A binder for this site must cover the exposed face of a β-sheet, where greasy side chains lie among charged ones, while also fitting the loops around it. The target is an Activator of Hsp90 ATPase homologue 1/2-like C-terminal domain-containing protein from Terrabacteria group bacterium ANGP1, and the binder is a 77-residue helical miniprotein. Every structure and outcome here is computed, with no laboratory measurement behind it.

The target sequence is: MGGARSPPAWPSISRSALRRGRGDDGRVSPRGARQGRTSQGGGAMPKTLRQSVTFKAGPHAVYEALMDSRRHAAFSGMPARISRKPGGRFTAYGPYLSGVNLELIPGKKIVQLWRSKNWPKFHYSTVTFVLTKVKGGTRLDFTQAGVPDNDYKAKKSGWIHRYWEPMKAMLER

The starting design is: PLTLRKQPQNAYLDMLASMVRTSVGGDLSPRAKRIGLAFIKEQEIEVLESELSDDDDDNGMTRAEMREELRILRAAQ

In silico complex, binder last:
């Protein structure tokens, strides 16, 4: 019995932009994506999201997809403006995602304070991307702590469909 | 001294500060913690600046109290 219905988790990419840009349908497979689950208390408490995904690309390529504004815009289909410095700010998916970089280890680790525009003002999560070289590519272990309960399902799905799947499409040609 | 009532925005920032101090969601270096806490203090300043510009804000603080808190936060940066 939540109050107002949750807003859409992520901006939609227009059907025209998808058709003109590539011509293919959704052949992206989320293989290697894993869902995390927190055992936090009832529905009002913020939740922790954990996922794992493996890319057929080197760790530096995966890191650059997340941290380079042009590569991020290429896989996401929307503008990104991402500082590459600890303490630097970022936006992604246009103005929808924003935050600040806390820790950056090229090819290995990214930690950010991170929010989407539909969250209550001043509500941030902590996101951590850990990249490990494995046979045939890179394993990304993702953690997001502090996700609003009423947006957890949308963010869980959104990381898969708006990040891991399009990143694979770009990186695994 | 009186305990000032916090607005919901401050509750989110308090939770965030706790997560940064305790490295919830991933290990943080001491430098990364300082960056996170500095960012949070900037957001706390923005909350007070917003409340000072809003005549209908009901945070339980007088305008003089809000100005003093803002002075303290700015001086601590």
């Amino acid at each position: 019995m939540g109050g107002a219905r949750s807003p859409p988790a992520w901006p939609s990419i227009s059907r025209s932009a998808l058709r003109r840009g590539r011509g293919d349908d959704g052949r992206v497979s989320p293989r290697g994506a894993r869902q995390g689950r927190t055992s936090q208390g009832g529905g009002a408490m913020p939740k922790t999201l954990r996922q794992s995904v493996t890319f057929k690309a080197g760790p530096h390529a995966v890191y650059e997809a997340l941290m380079d504004s042009r590569r991020h815009a290429a896989f996401s289909g929307m503008p990104a403006r991402i500082s590459r410095k600890p303490g630097g700010r970022f936006t992604a998916y246009g103005p929808y995602l924003s935050g600040v970089n806390l820790e950056l280890i090229p090819g290995k680790k990214i930690v950010q304070l991170w929010r989407s525009k539909n969250w209550p003002k001043f509500h941030y999560s902590t996101v951590t991307f850990v990249l490990t070289k494995v046979k045939g590519g890179t394993r990304l272990d993702f953690t997001q702590a502090g996700v609003p309960d009423n947006d957890y399902k949308a963010k869980k799905s959104g990381w898969i469909h708006r990040y891991w799947e399009p990143m694979k499409a770009m990186l695994e040609r | 001294p009186l305990t000032l009532r916090k607005q919901p925005q401050n509750a989110y920032l308090d939770m965030l500060a706790s997560m940064v101090r305790t490295s919830v969601g991933g290990d943080l270096s001491p430098r990364a913690k300082r960056i996170g806490l500095a960012f949070i203090k900037e957001q706390e300043i923005e909350v007070l600046e917003s409340e000072l510009s809003d005549d209908d804000d009901d945070n339980g603080m007088t305008r003089a109290e809000m100005r003093e808190e803002l002075r303290i936060l700015r001086a601590a940066q």

In the starting model, binder helices 1 and 2 lie across the sheet and the target loop around F122, and the loop joining them makes backbone hydrogen bonds to the strands. Each round mutates the binder and is compared with the running best, initially this design.

The first round combines Q9R, I35T and F39L, and underperforms by a wide margin in silico. Binder Q9 originally touches target F122, I35 covers target P86, G87 and L102, and F39 spans target R89, V100, L113 and Y124. The mutant cannot be placed reliably, so lost nonpolar bulk on helix 2 is only a plausible cause.

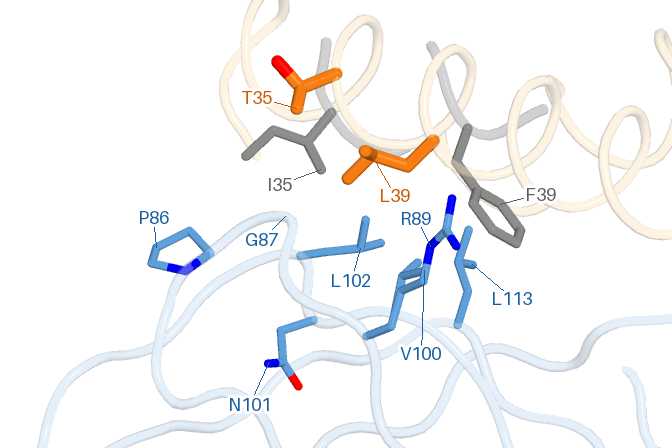
F39L and I35T near target P86, R89, V100, L102 and L113, with old side chains gray, new ones orange and target residues blue. Here and below, any dashes link polar atoms that lie close in one sampled model; the text goes by what most predictions agree on, which may be fewer bonds.

Round 2 introduces I45K in helix 2 and N59A in a later loop, and the pair is predicted to be helpful. Neither position touches the target consistently before or after, so the contacts do not explain the gain. Both mutations are carried forward in the new running best.

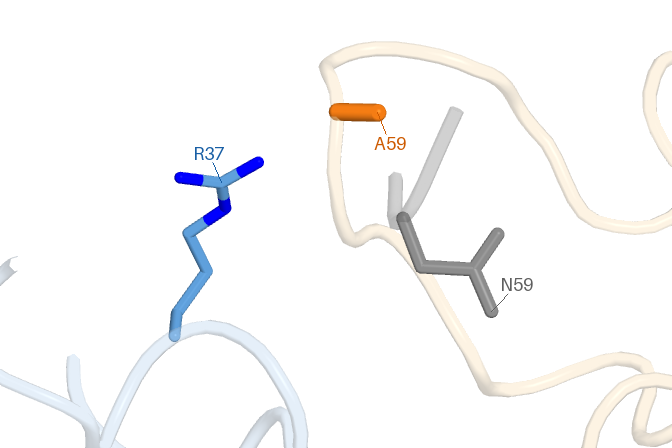
N59A near target R37, with the old binder laid onto the new pose.

With L16I, A32M and I35L, round 3 is predicted to be very harmful. On helix 1, binder L16 rests against target L113 and Y124, which isoleucine fails to hold. On helix 2, M32 adds target V111 and L35 adds G87, but the binder shifts and its Q9 and Y12 lose contacts with the target's F122 loop. Branching near the backbone at 16, or crowding at 32, may unseat it.

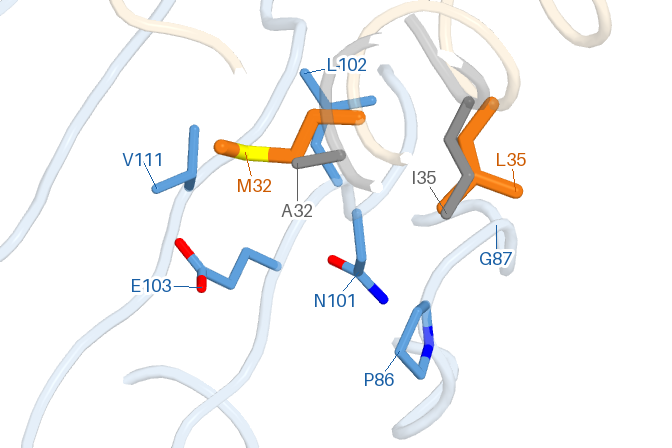
I35L and A32M beside target P86, G87, L102, E103 and V111.

Round 4 tries V24I, R31Q and F39Q, which together underperform badly in silico. Binder V24 only grazes target T126 and A145, and R31 leans on target P86; the mutant has no dependable placement. As in round 1, the F39 ring is gone, suggesting that its largely hydrophobic patch needs broad cover, though neither round isolates it.

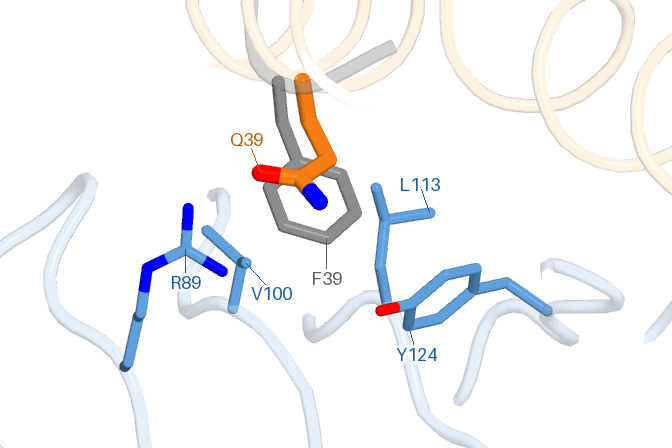
F39Q among target R89, V100, L113 and Y124.

D27S and E69Q, in round 5, are predicted to be harmless, leaving the ranking about level. Binder residue 27 hydrogen-bonds to target K109 through its backbone, which serine does as well as aspartate, and residue 69 on helix 3 stays clear of the target. Neither mutation is kept.

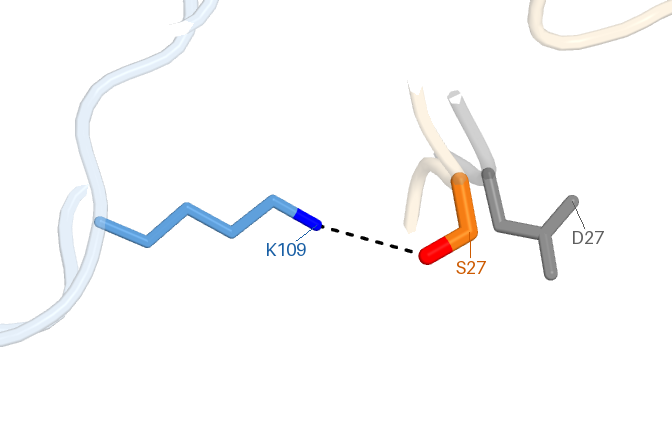
D27S beside target K109.

Round 6 brings L28I, S29G and R31V, and the predicted harm is large. Binder L28 nestles against target L102 and V111, whereas isoleucine scarcely reaches them. The backbone hydrogen bond from binder residue 29 to target E103 disappears, as does the contact of residue 31 with target P86. Glycine's flexibility and isoleucine's shape may both unsettle this loop as the binder moves.

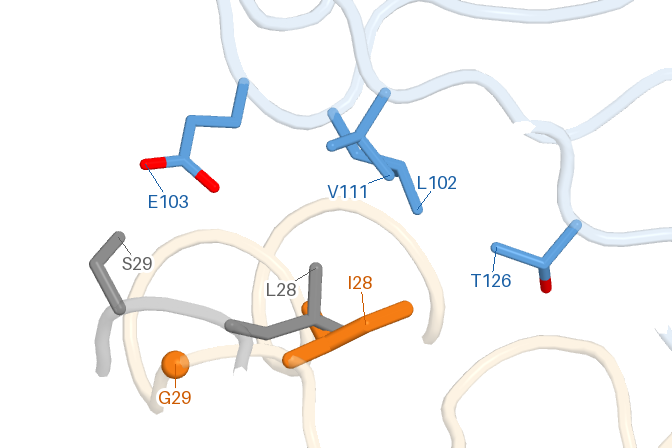
L28I and S29G near target L102, E103, V111 and T126.

Round 7 pairs E65D with E69Q and underperforms in silico. The binder shifts, although neither helix 3 position has a lasting target contact. Since round 5 tolerates E69Q, suspicion falls on aspartate, a poorer helix former than glutamate, but the contacts offer no explanation.

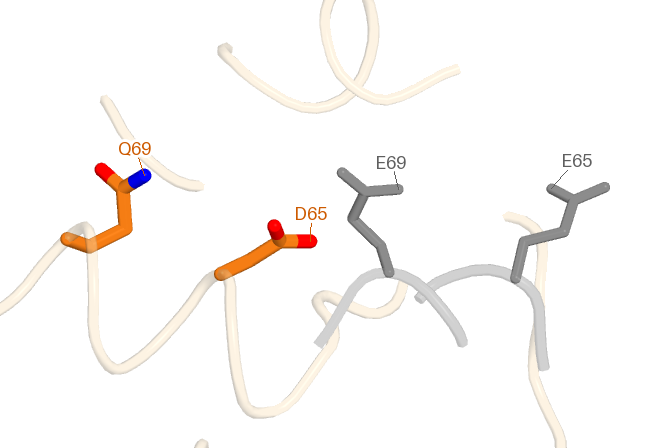
E69Q and E65D, with the old binder laid onto the new pose and no target residue close enough to draw.

The Y12F, D58L and M66I mutations of round 8 are predicted to be strongly harmful. Binder Y12 lies against target P120 and H123, while phenylalanine meets F122 instead. Binder Q9 and L13 lose target F122, and M15 loses target P46. The missing hydroxyl may matter, but positions 58 and 66, though off the interface, could act through the fold.

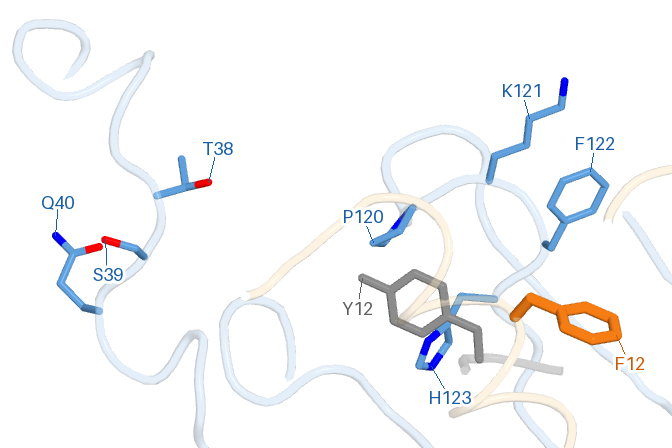
Y12F beside target P120, K121, F122 and H123.

In round 9, Q9R, Y12D and A59V are predicted to be harmless overall, ranking about the same as the running best. Binder R9 gives up target F122, and residue 59 still makes no regular contact. D12 loses target P120 but stays against H123 and hydrogen-bonds to it, hinting that a polar group can compensate for the ring. The running best is unchanged.

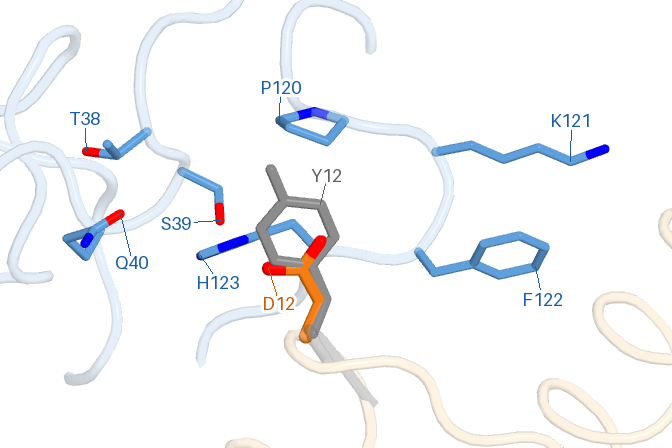
Y12D beside target P120, K121, F122 and H123.

Round 10 makes L28H and Q43N, and the design underperforms severely in silico. Binder H28 leaves target L102 and merely brushes V111 and T126, while N43 on helix 2 retains target F122. The binder shifts, and helix 1 loses contacts with target F122 and H123. A polar, rigid ring probably suits the aliphatic patch poorly.

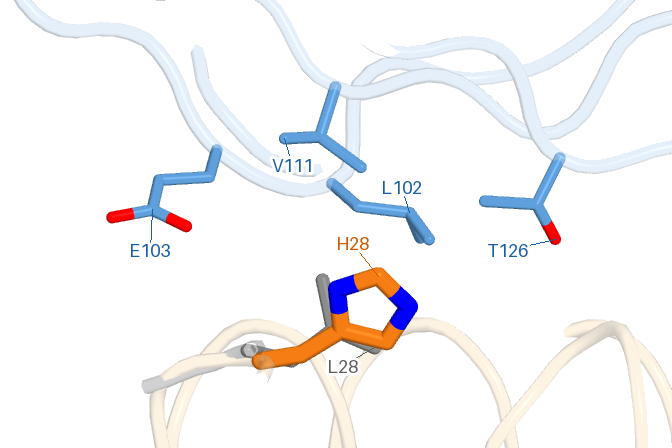
L28H near target L102, E103, V111 and T126.

L13I, L16A and A32D follow in round 11 and are predicted to be very harmful. Binder I13 keeps target F122, but A16 no longer reaches target L113 and Y124. D32 remains against target L102 while bringing a negative charge close to E103. Either the lost packing or the repulsion could drive the accompanying shift.

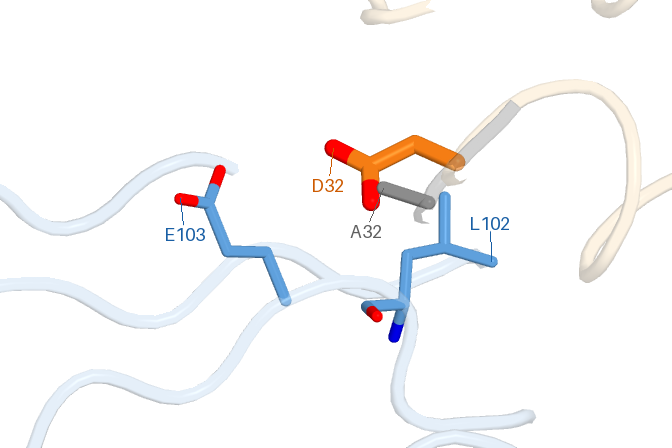
A32D beside target L102 and E103.

Round 12, with M15F, R31Q and I35A, underperforms in silico. Binder F15 loses target P46, Q31 loses target P86, and A35 only skims the region around target L102. In the shifted complex, binder Y12 gains hydrogen bonds to target H123 and Y124, but M19 leaves target A145 and G146. The new bonds apparently cannot repay the lost nonpolar contact.

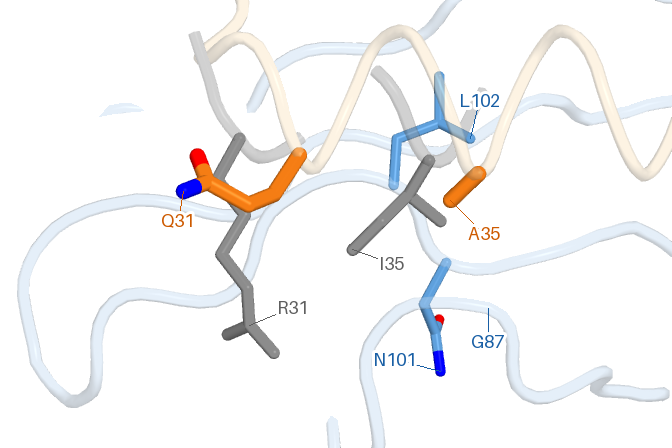
I35A and R31Q near target G87, N101 and L102, with the old binder laid onto the new pose.

Round 13 combines P8L, D27S and L28M, and outperforms the running best by a wide margin in silico. Binder M28 keeps target L102 and V111, and S27 adds a side-chain hydrogen bond to target K109 alongside its backbone one. L8 makes no steady contact, though replacing proline may stabilize helix 1. As the binder resettles, its Y12 gains target F122, and its D58 meets target P120 and hydrogen-bonds to the K121 backbone. D27S brings no evident gain in round 5, and no single mutation can take the credit here. All three are carried forward.

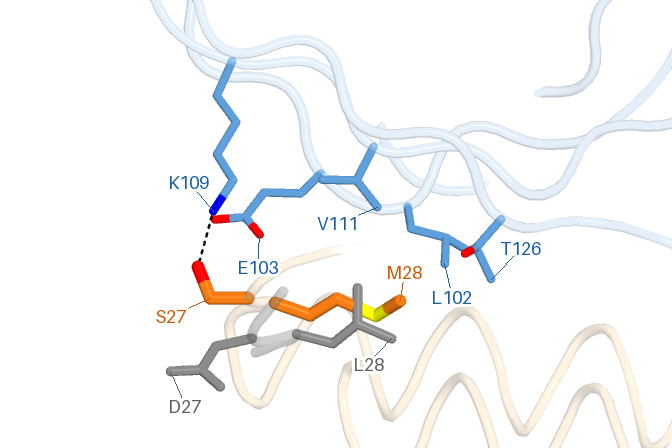
L28M and D27S near target L102, E103, K109, V111 and T126.

For round 14, M19Y and I72R are predicted to do substantial harm. Binder M19 lies over target T126, A145 and G146, of which tyrosine keeps only G146. On helix 3, R72 trades target G43 and M45 for A44. The binder shifts, losing hydrogen bonds from G25 to target T128 and from the S27 side chain to target K109. A ring may fit poorly at 19, and a charge poorly at 72.

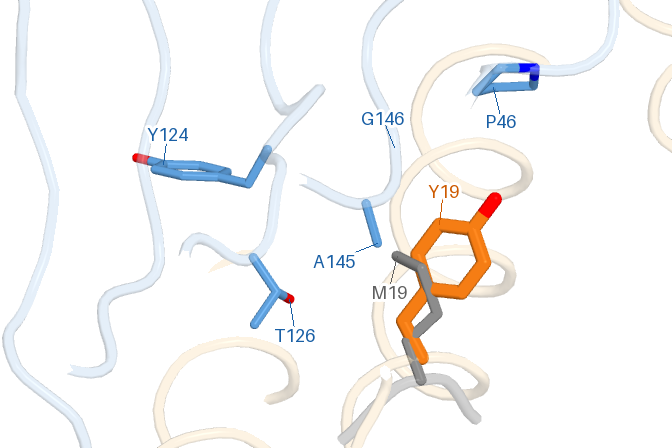
M19Y near target P46, Y124, T126, A145 and G146.

Round 15 tests R31L, E46Q and L73P, a set that underperforms in silico. Binder L31 loses target P86, while Q46 keeps target F122 and P73 keeps target M45. Proline may distort helix 3, whose E65 leaves target Q40, but the loss at 31 could also contribute.

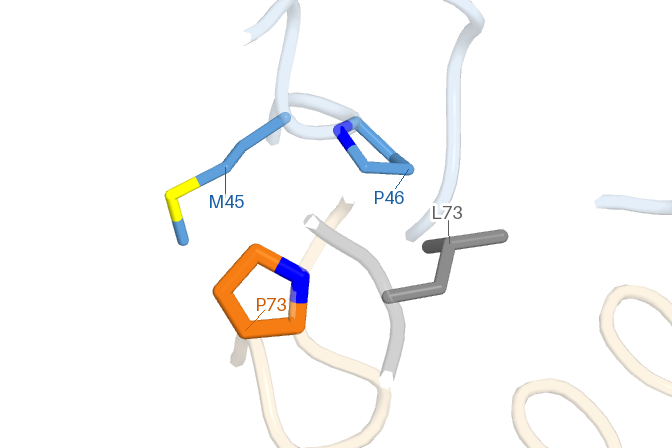
L73P beside target M45 and P46.

The overall best is the round 13 design, which carries P8L, D27S, L28M, I45K and N59A and far outperforms the start in silico, with a confidently modelled interface.

Its sequence is: PLTLRKQLQNAYLDMLASMVRTSVGGSMSPRAKRIGLAFIKEQEKEVLESELSDDDDDAGMTRAEMREELRILRAAQ

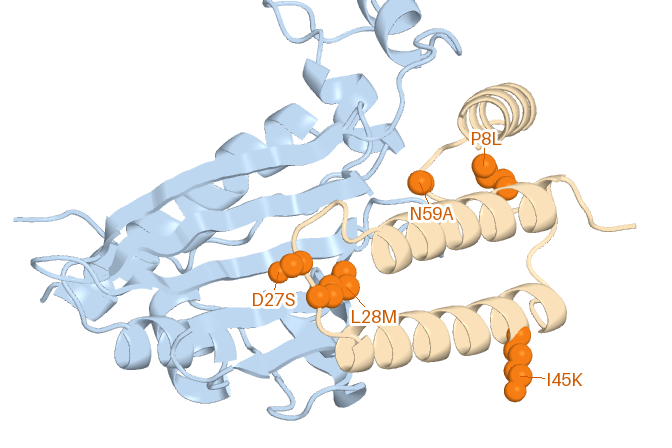
The whole final complex, with the target pale blue, the binder pale orange and side chains that differ from the start as orange spheres.

Because the mutations come in groups, the lessons for individual positions remain inferences. The predictions favor close hydrophobic cover of the sheet: binder F39 over target V100, L113 and Y124, L16 against target L113 and Y124, and I35 with a small A32 against target L102. Binder position 28 appears to need methionine or leucine for target L102 and V111, and position 19 a flexible methionine over target A145 and G146. Binder R31 is best left against target P86.

Around this core, the predictions favor preserving backbone hydrogen bonds from binder residues 25, 27 and 29 to target T128, K109 and E103. They also favor enclosing the target's F122 loop with binder residues that include L13, Q43, V47, D58 and a hydrogen-bonding side chain at 12, while nonpolar helix 3 residues cover target M45. They disfavor designs that shrink the hydrophobic anchors, put β-branched side chains at 16 or 28 or rings at 15, 19 or 28, place an acid beside target E103, or introduce glycine at 29 or proline at 73.